# A minibinder against a Parasutterella response regulator

The target is a response regulator transcription factor from Parasutterella, possibly a single domain of it.

Target sequence: MEIHVLQKPVKPEILLEVVKVHLQKNKELRESKALIQEKINKFKLLTDREKEVLREVARGKLNKQIAIDLNIAEQTVKIHRGNAMHKLGLRSALDASAFLLDIGRLGKNE

Starting design: SLEGLSPNEIAKAILARYAKENPELEPYFKDFLEEEDEDSSWGDVTEEQWDEMIADFGEYSPKVAEVLKEIRAALQ

The two are predicted to dock like this:
Amino acid sequence: MEIHVLQKPVKPEILLEVVKVHLQKNKELRESKALIQEKINKFKLLTDREKEVLREVARGKLNKQIAIDLNIAEQTVKIHRGNAMHKLGLRSALDASAFLLDIGRLGKNE
Amino acid sequence: SLEGLSPNEIAKAILARYAKENPELEPYFKDFLEEEDEDSSWGDVTEEQWDEMIADFGEYSPKVAEVLKEIRAALQ
């Protein structure tokens, strides 16, 4: 079987298709980077306590466990958790884990 | 009047009023308003815990700190 290197003028329809695929991939890459930057910007809006609570939530700890570990009232944990989750648009501990993973913050304090 | 209510019922009533008057606060109080958390008791919050909780929110969430102060006063 012979392997051919494409050295001739490419048919216009093939060239147009290649350009379209390349432009779509560049668009998708820019959109992905923009989404991660938006998440980073939202994370910066959290207080230090909210970040601390969010990390424990992302690790799967229950509110009572977090309260004991941080030596604060469980009500304090729940309000900080609520504030953090609202600011980031998150609904679950799984969402929090995914969010911190996406921005490279999951496990940084370990 | 809040006569005859448990500490958790008192806290819930105050949180609900603030959430109604200040819709931006509702997401922060959602867990307390939708279902009473049997693992949490507002009546068991110590004076040190009240001081710390109110201080935690006072700088960046003054309306939350205001709600907490009202709950504290109502439970005294």

The 76-residue binder sits against a largely helical surface. From its helix 2, Pro27 and Tyr28 meet target His86, Tyr28 also meets target Asn83, and Phe32 lies across target Gln75, Lys78 and Ile79. Binder loop residues Ser40, Ser41 and Trp42 follow target Glu74 and Gln75. Helix 3 spans target Thr47, Arg49, Ala73, Ile79 and His80, while Leu68 of helix 4 also reaches that isoleucine.

Every structure here is predicted, and every binding outcome is scored from those models rather than measured. Each trial mutates the running best, initially the starting design.

## Trial 1: Phe32→Met / Met53→His

Predicted affinity falls, and the variant cannot be placed reliably. Methionine replaces the flat ring lying against target Gln75, Lys78 and Ile79 with a flexible chain, while histidine adds polarity near target Gln75 and Thr76. Either could loosen the fit.

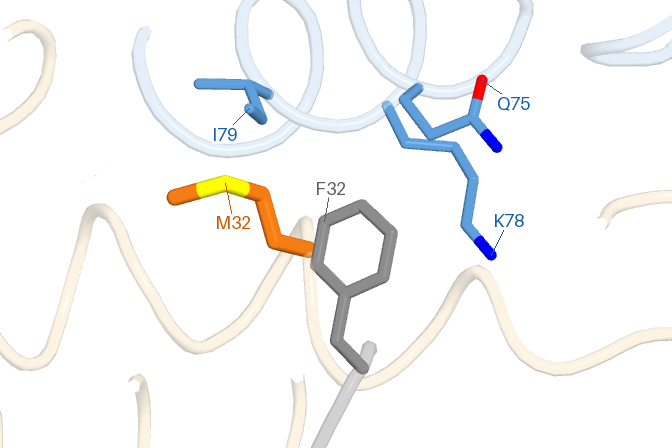
Phe32→Met overlaid on the earlier pose beside target Gln75, Lys78 and Ile79, with the old side chain gray, the new one orange and target residues blue. Only one of the repeated predictions is pictured each time, with dashes for its possible hydrogen bonds; the text counts only contacts that most of the models share.

## Trial 2: Asp39→Ala / Gln49→Met / Asp56→Asn / Leu68→Tyr

This variant ranks lower, and its pose is uncertain. Neutral Asn56 cannot reproduce the salt bridge to target Arg49, and Tyr68 may crowd target Ile79. The changes near target Lys64, Glu74 and Ala73 could also contribute.

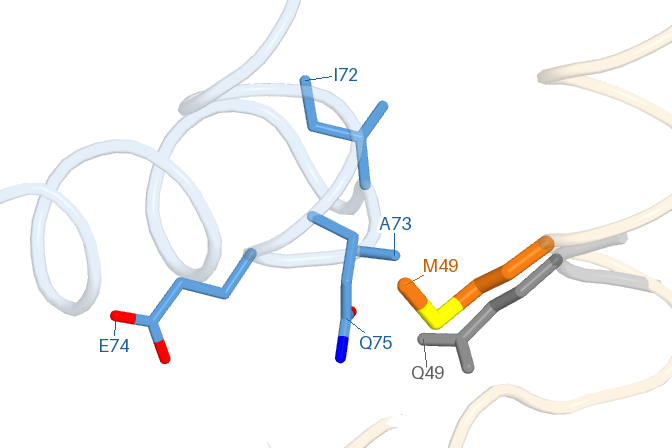
Gln49→Met overlaid on the earlier pose, with target Ile72, Ala73, Glu74 and Gln75.

## Trial 3: Pro27→Val / Tyr28→His / Asp37→Val / Phe57→Trp

The combination is predicted to be deleterious and yields no dependable pose. Tryptophan may be too large where Phe57 meets target Ile79 and His80, but both binder residues facing target His86 also change. Asp37 has no stable contact to lose.

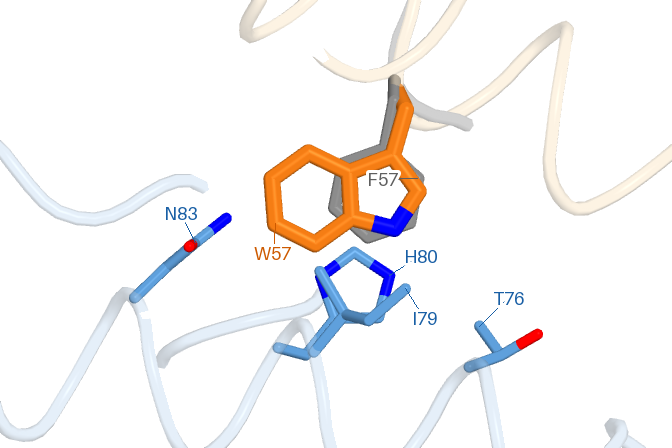
Phe57→Trp overlaid on the earlier pose, with target Thr76, Ile79, His80 and Asn83.

## Trial 4: Asp31→Phe / Tyr60→Phe

Computed binding goes down, leaving the placement unresolved. Phe60 lacks the hydroxyl for tyrosine's hydrogen bond to target His80. In helix 2, a hydrophobic ring replaces an acid that grazes target Lys78, plausibly a poor match for that positive neighborhood.

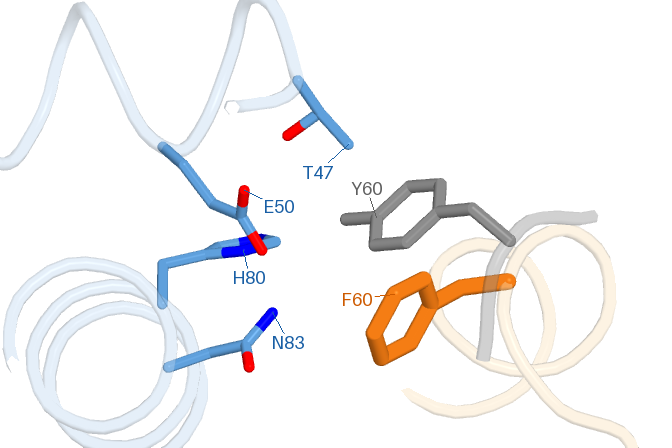
Tyr60→Phe with target Thr47, Glu50, His80 and Asn83.

## Trial 5: Trp42→Lys / Val45→Ser / Gln49→Tyr / Glu52→Tyr

The design is inferior by the score, with no trustworthy pose. The loop gives up nonpolar surface beside target Gln75. Helix 3 gains bulk at target Ala73 and loses the Glu52 charge that pairs with target Arg49.

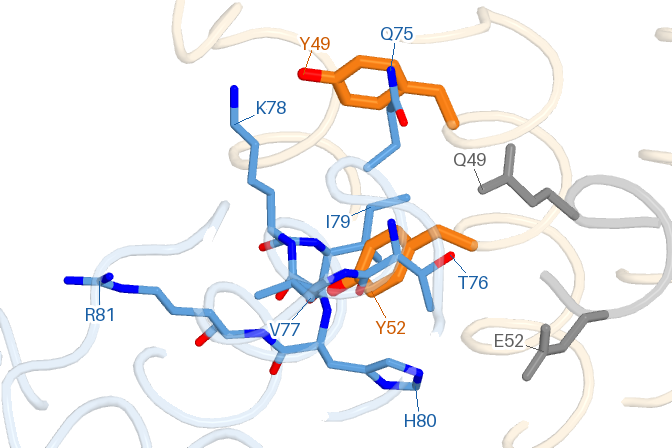
Glu52→Tyr / Gln49→Tyr overlaid on the earlier pose, with target Gln75 through Arg81.

## Trial 6: Pro27→Val / Leu68→Glu

The pair ranks lower, and the model settles on no clear arrangement. Glu68 puts a carboxylate where leucine touches target Ile79, probably a costly place to shed water. Losing the proline ring beside target His86 may also matter.

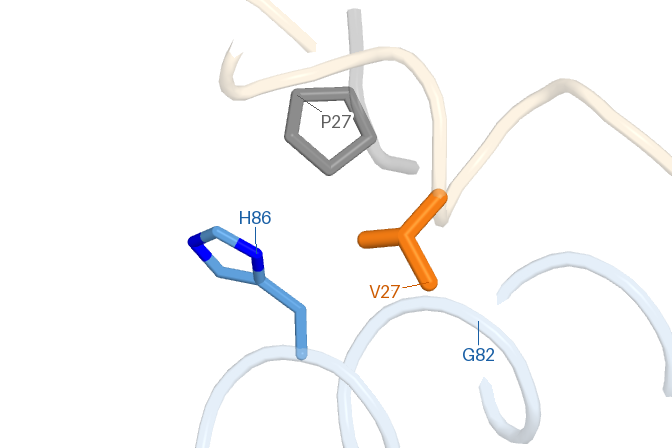
Pro27→Val with target Gly82 and His86.

## Trial 7: Phe32→Ala / Trp42→Phe

Predicted affinity falls and the docking becomes uncertain. Both mutations shrink aromatic side chains around target Gln75, and alanine probably leaves target Lys78 and Ile79 less covered.

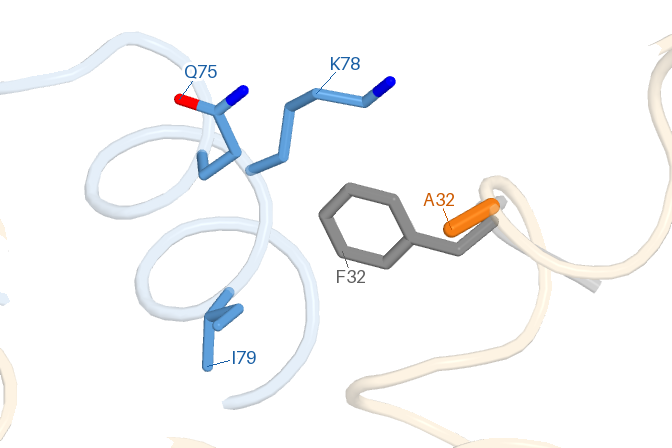
Phe32→Ala overlaid on the earlier pose, with target Gln75, Lys78 and Ile79.

## Trial 8: Pro27→Leu / Glu52→Leu

These mutations are predicted to be deleterious, with no reliable complex to inspect. Leu52 cannot form a salt bridge with target Arg49, and Leu27 changes the shape presented to target His86.

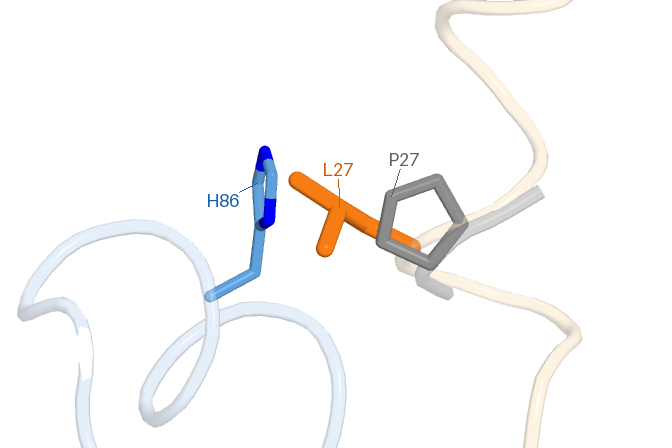
Pro27→Leu overlaid on the earlier pose, with target His86.

## Trial 9: Trp42→His / Gln49→Trp / Glu52→Gln / Asp56→Lys

Computed binding goes down and the pose is in doubt. Both acids paired with target Arg49 disappear, and Lys56 may repel it. The altered side chains at target Gln75 and Ala73 prevent a firm attribution.

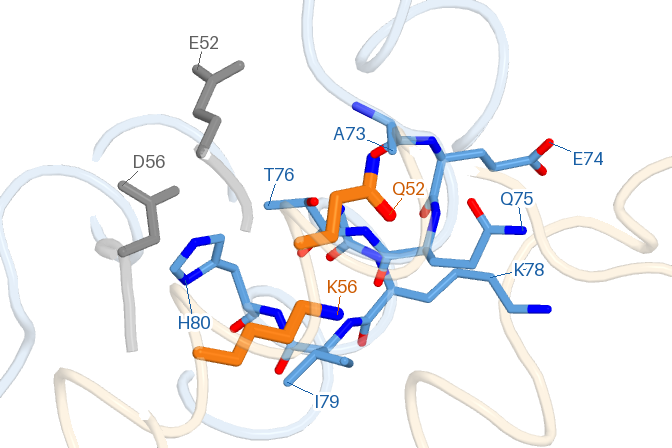
Asp56→Lys / Glu52→Gln overlaid on the earlier pose, with target Ala73 through His80.

## Trial 10: Tyr28→Ser / Asp31→Glu

Predicted affinity rises sharply, and this variant becomes the running best. Where Asp31 only grazes target Lys78, Glu31 lies along target Lys78 and Arg81, forms a salt bridge with the arginine and hydrogen-bonds to target Asn63. Its extra methylene apparently brings the charge within reach.

Ser28 exchanges tyrosine's contacts with target Asn83 and His86 for a hydrogen bond to Asn83. The smaller residue may let the binder settle closer, since Phe57 now meets target Thr76 and Val64 meets target Ile79. The two mutations' shares cannot be separated.

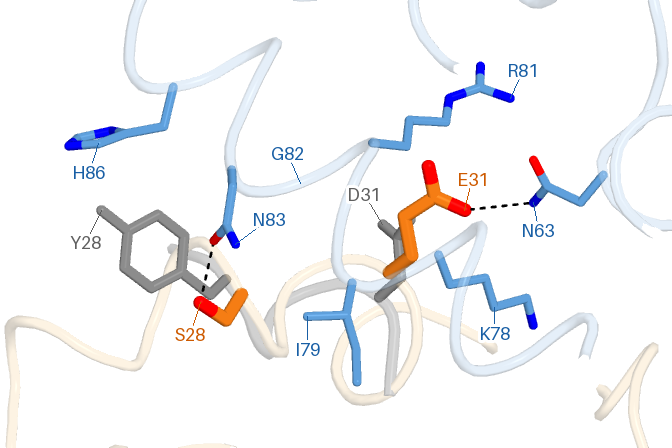
Tyr28→Ser / Asp31→Glu with target Asn63, Lys78, Ile79, Arg81, Gly82, Asn83 and His86.

## Trial 11: Phe32→Asn / Asp56→Ile

The variant ranks far lower and has no credible pose. Small, polar Asn32 replaces the ring covering target Gln75, Lys78 and Ile79. Nonpolar Ile56 can supply neither the salt bridge to target Arg49 nor the side-chain hydrogen bond to target His80.

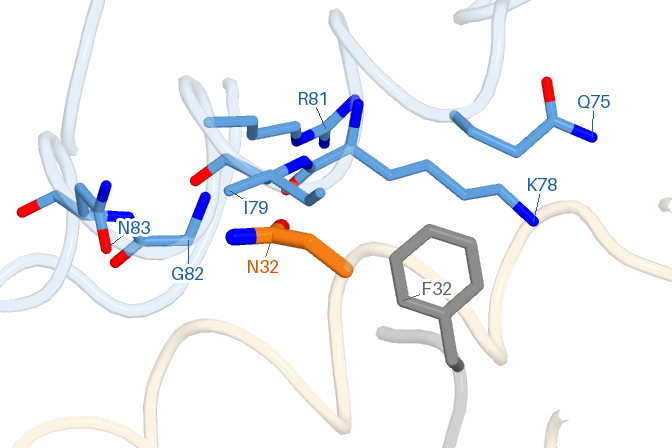
Phe32→Asn overlaid on the earlier pose, with target Gln75, Lys78, Ile79 and Arg81 through Asn83.

## Trial 12: Phe32→Val / Asp39→Gly

Computed binding goes down steeply. Val32 keeps contact with target Lys78 but loses Gln75 and Ile79. Gly39 gives up a backbone hydrogen bond to target Lys64 and a salt bridge to target Lys78. Binder Ser40 shifts its hydrogen bonding from target Lys78 to Glu74, binder Glu35 comes close to that like-charged glutamate, and binder Asp56 loses its bridge to target Arg49.

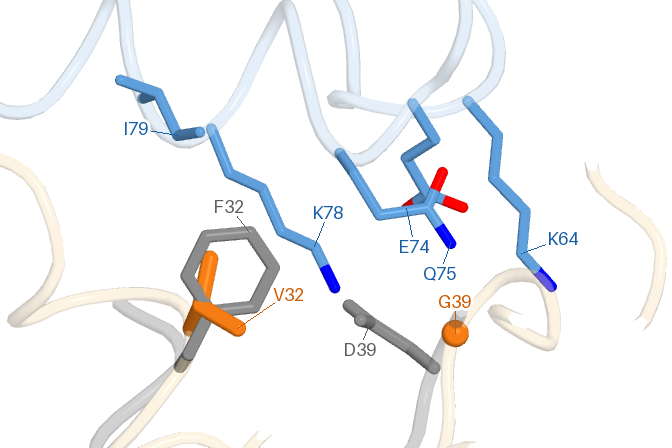
Phe32→Val / Asp39→Gly with target Lys64, Glu74, Gln75, Lys78 and Ile79.

## Trial 13: Leu15→Met / Glu35→Asp / Asp39→Gly / Glu70→Ala

This set is predicted to be beneficial, and all four mutations join the running best. Positions 35 and 39 both lose salt bridges to target Lys78, and Ser40 loses its hydrogen bond there. In exchange, binder Glu38 makes a backbone hydrogen bond to that lysine, Ser40 makes one to target Glu74, and Phe29 reaches target Ile79.

Glycine may let the loop reseat, although no mutation is isolated. Positions 15 and 70 make no lasting target contact, so contacts cannot explain their role. Gly39's presence here points to Val32 as the likelier liability in trial 12.

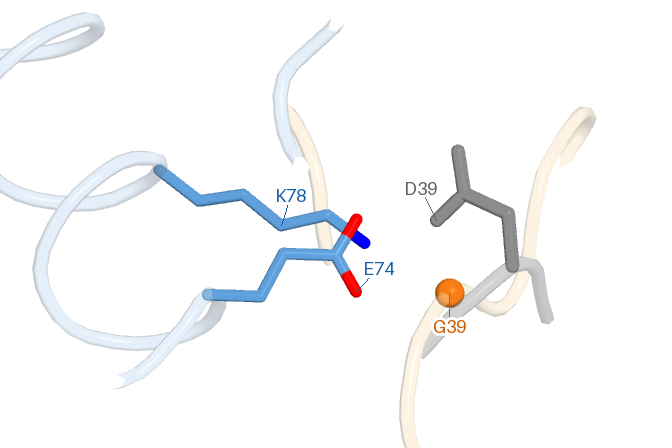
Asp39→Gly with target Glu74 and Lys78.

## Trial 14: Ser41→Ala / Val45→Ile

The result is inferior by the score. Ile45 makes fuller contact with target Gln75, but Ala41 loses its backbone hydrogen bond there. Binder Ser40 also loses its backbone bonds to target Glu74 and Gln75, while regaining a bond to target Lys78. The loop seems to shift, at a cost the added packing does not repay.

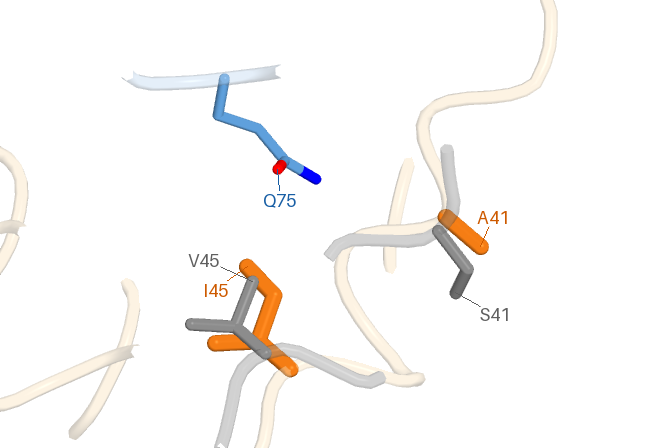
Ser41→Ala / Val45→Ile with target Gln75.

## Trial 15: Glu31→Trp / Ser40→Trp

Predicted affinity falls greatly, and no convincing pose remains. Trp31 lacks the carboxylate that engages target Asn63 and Arg81. Trp40 probably crowds the loop where serine hydrogen-bonds to target Glu74 and Gln75.

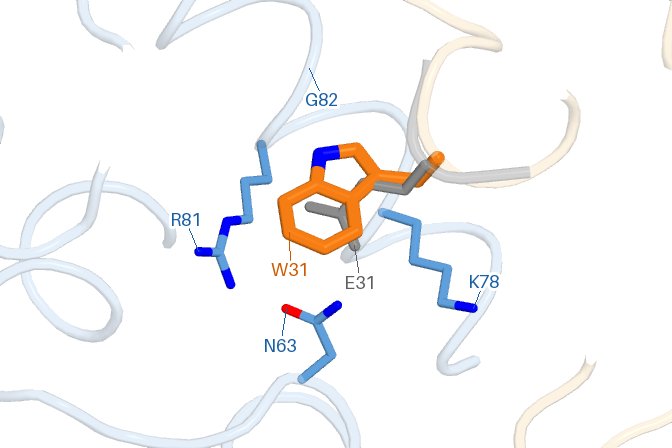
Glu31→Trp with target Asn63, Lys78, Arg81 and Gly82.

## Trial 16: Glu31→Asp / Phe32→Leu

This pair ranks lower. Leu32 keeps phenylalanine's partners, target Gln75, Lys78 and Ile79. Asp31, however, loses target Asn63 and only skims Lys78 and Arg81, suggesting that charge needs sufficient reach. Binder Asp35 gains a salt bridge to target Lys78 as Glu38 loses its backbone bond there.

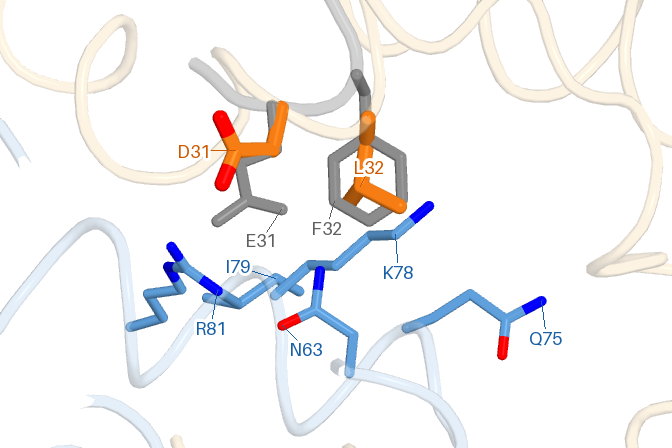
Phe32→Leu / Glu31→Asp with target Asn63, Gln75, Lys78, Ile79 and Arg81.

## Trial 17: Phe32→Ser / Asp56→Trp

The mutations are predicted to be strongly deleterious. Ser32 retains only a glancing contact with target Lys78. Trp56 spreads over target Thr47, Arg49 and His80 but loses the hydrogen bond to the histidine, and binder Glu31 parts from target Asn63. New bulk on helix 3 apparently cannot offset these losses.

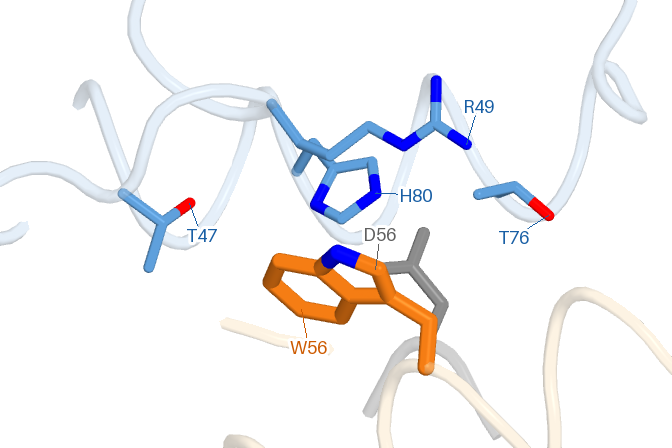
Asp56→Trp with target Thr47, Arg49, Thr76 and His80.

## Trial 18: Glu31→Gln / Glu38→Asp

Computed binding goes down. Gln31 preserves the contacts with target Asn63 and Lys78 but loses Arg81, suggesting that length also needs charge. Asp38 trades a backbone bond to target Lys78 for a salt bridge, while binder Ser40 loses its hydrogen bonds to target Glu74 and Gln75, a possible second cause.

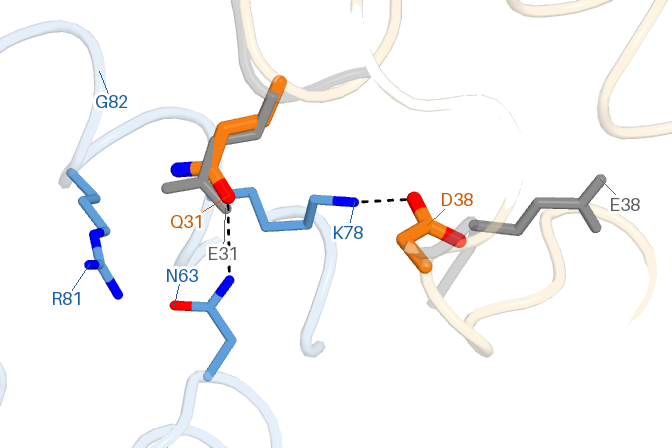
Glu31→Gln / Glu38→Asp with target Asn63, Lys78, Arg81 and Gly82.

## The final design

The overall best comes from trial 13 and carries Leu15→Met / Tyr28→Ser / Asp31→Glu / Glu35→Asp / Asp39→Gly / Glu70→Ala. It ranks far higher than the start, and its interface is predicted with confidence.

Final sequence: SLEGLSPNEIAKAIMARYAKENPELEPSFKEFLEDEDEGSSWGDVTEEQWDEMIADFGEYSPKVAEVLKAIRAALQ

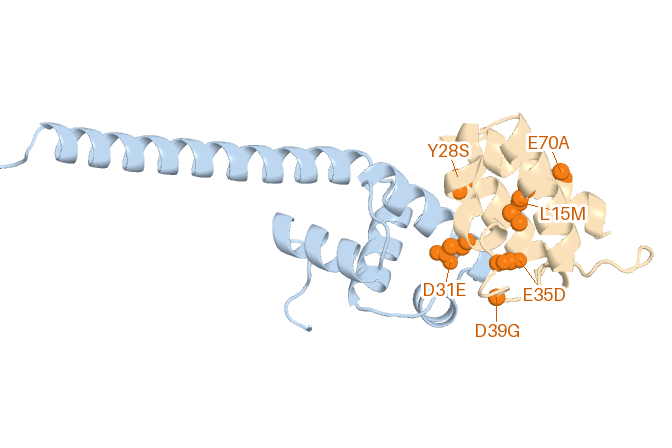
The final complex, with the target pale blue, the binder pale orange and side chains that differ from the start as orange spheres.

## What this target wants

Because mutations always come in groups, these preferences are inferences. The predictions favor nonpolar cover for target Ile79, supplied by binder Phe29, Phe32, Phe57, Val64 and Leu68. Position 32 appears to need a large hydrophobic side chain: leucine keeps the contacts, but every variant lacking the phenylalanine ranks lower.

Around this patch, the models favor a long acid at binder position 31 for target Asn63 and Arg81, a small polar residue at 28 for target Asn83, and Asp56 for target His80. They also favor a loop whose Ser40 and Ser41 hydrogen-bond along target Glu74 and Gln75, with Trp42 alongside.

The changes to avoid, by the same predictions, are shrinking position 32, shortening or neutralizing Glu31, putting charge against target Ile79, and replacing hydrogen-bonding residues with bulky hydrophobic ones.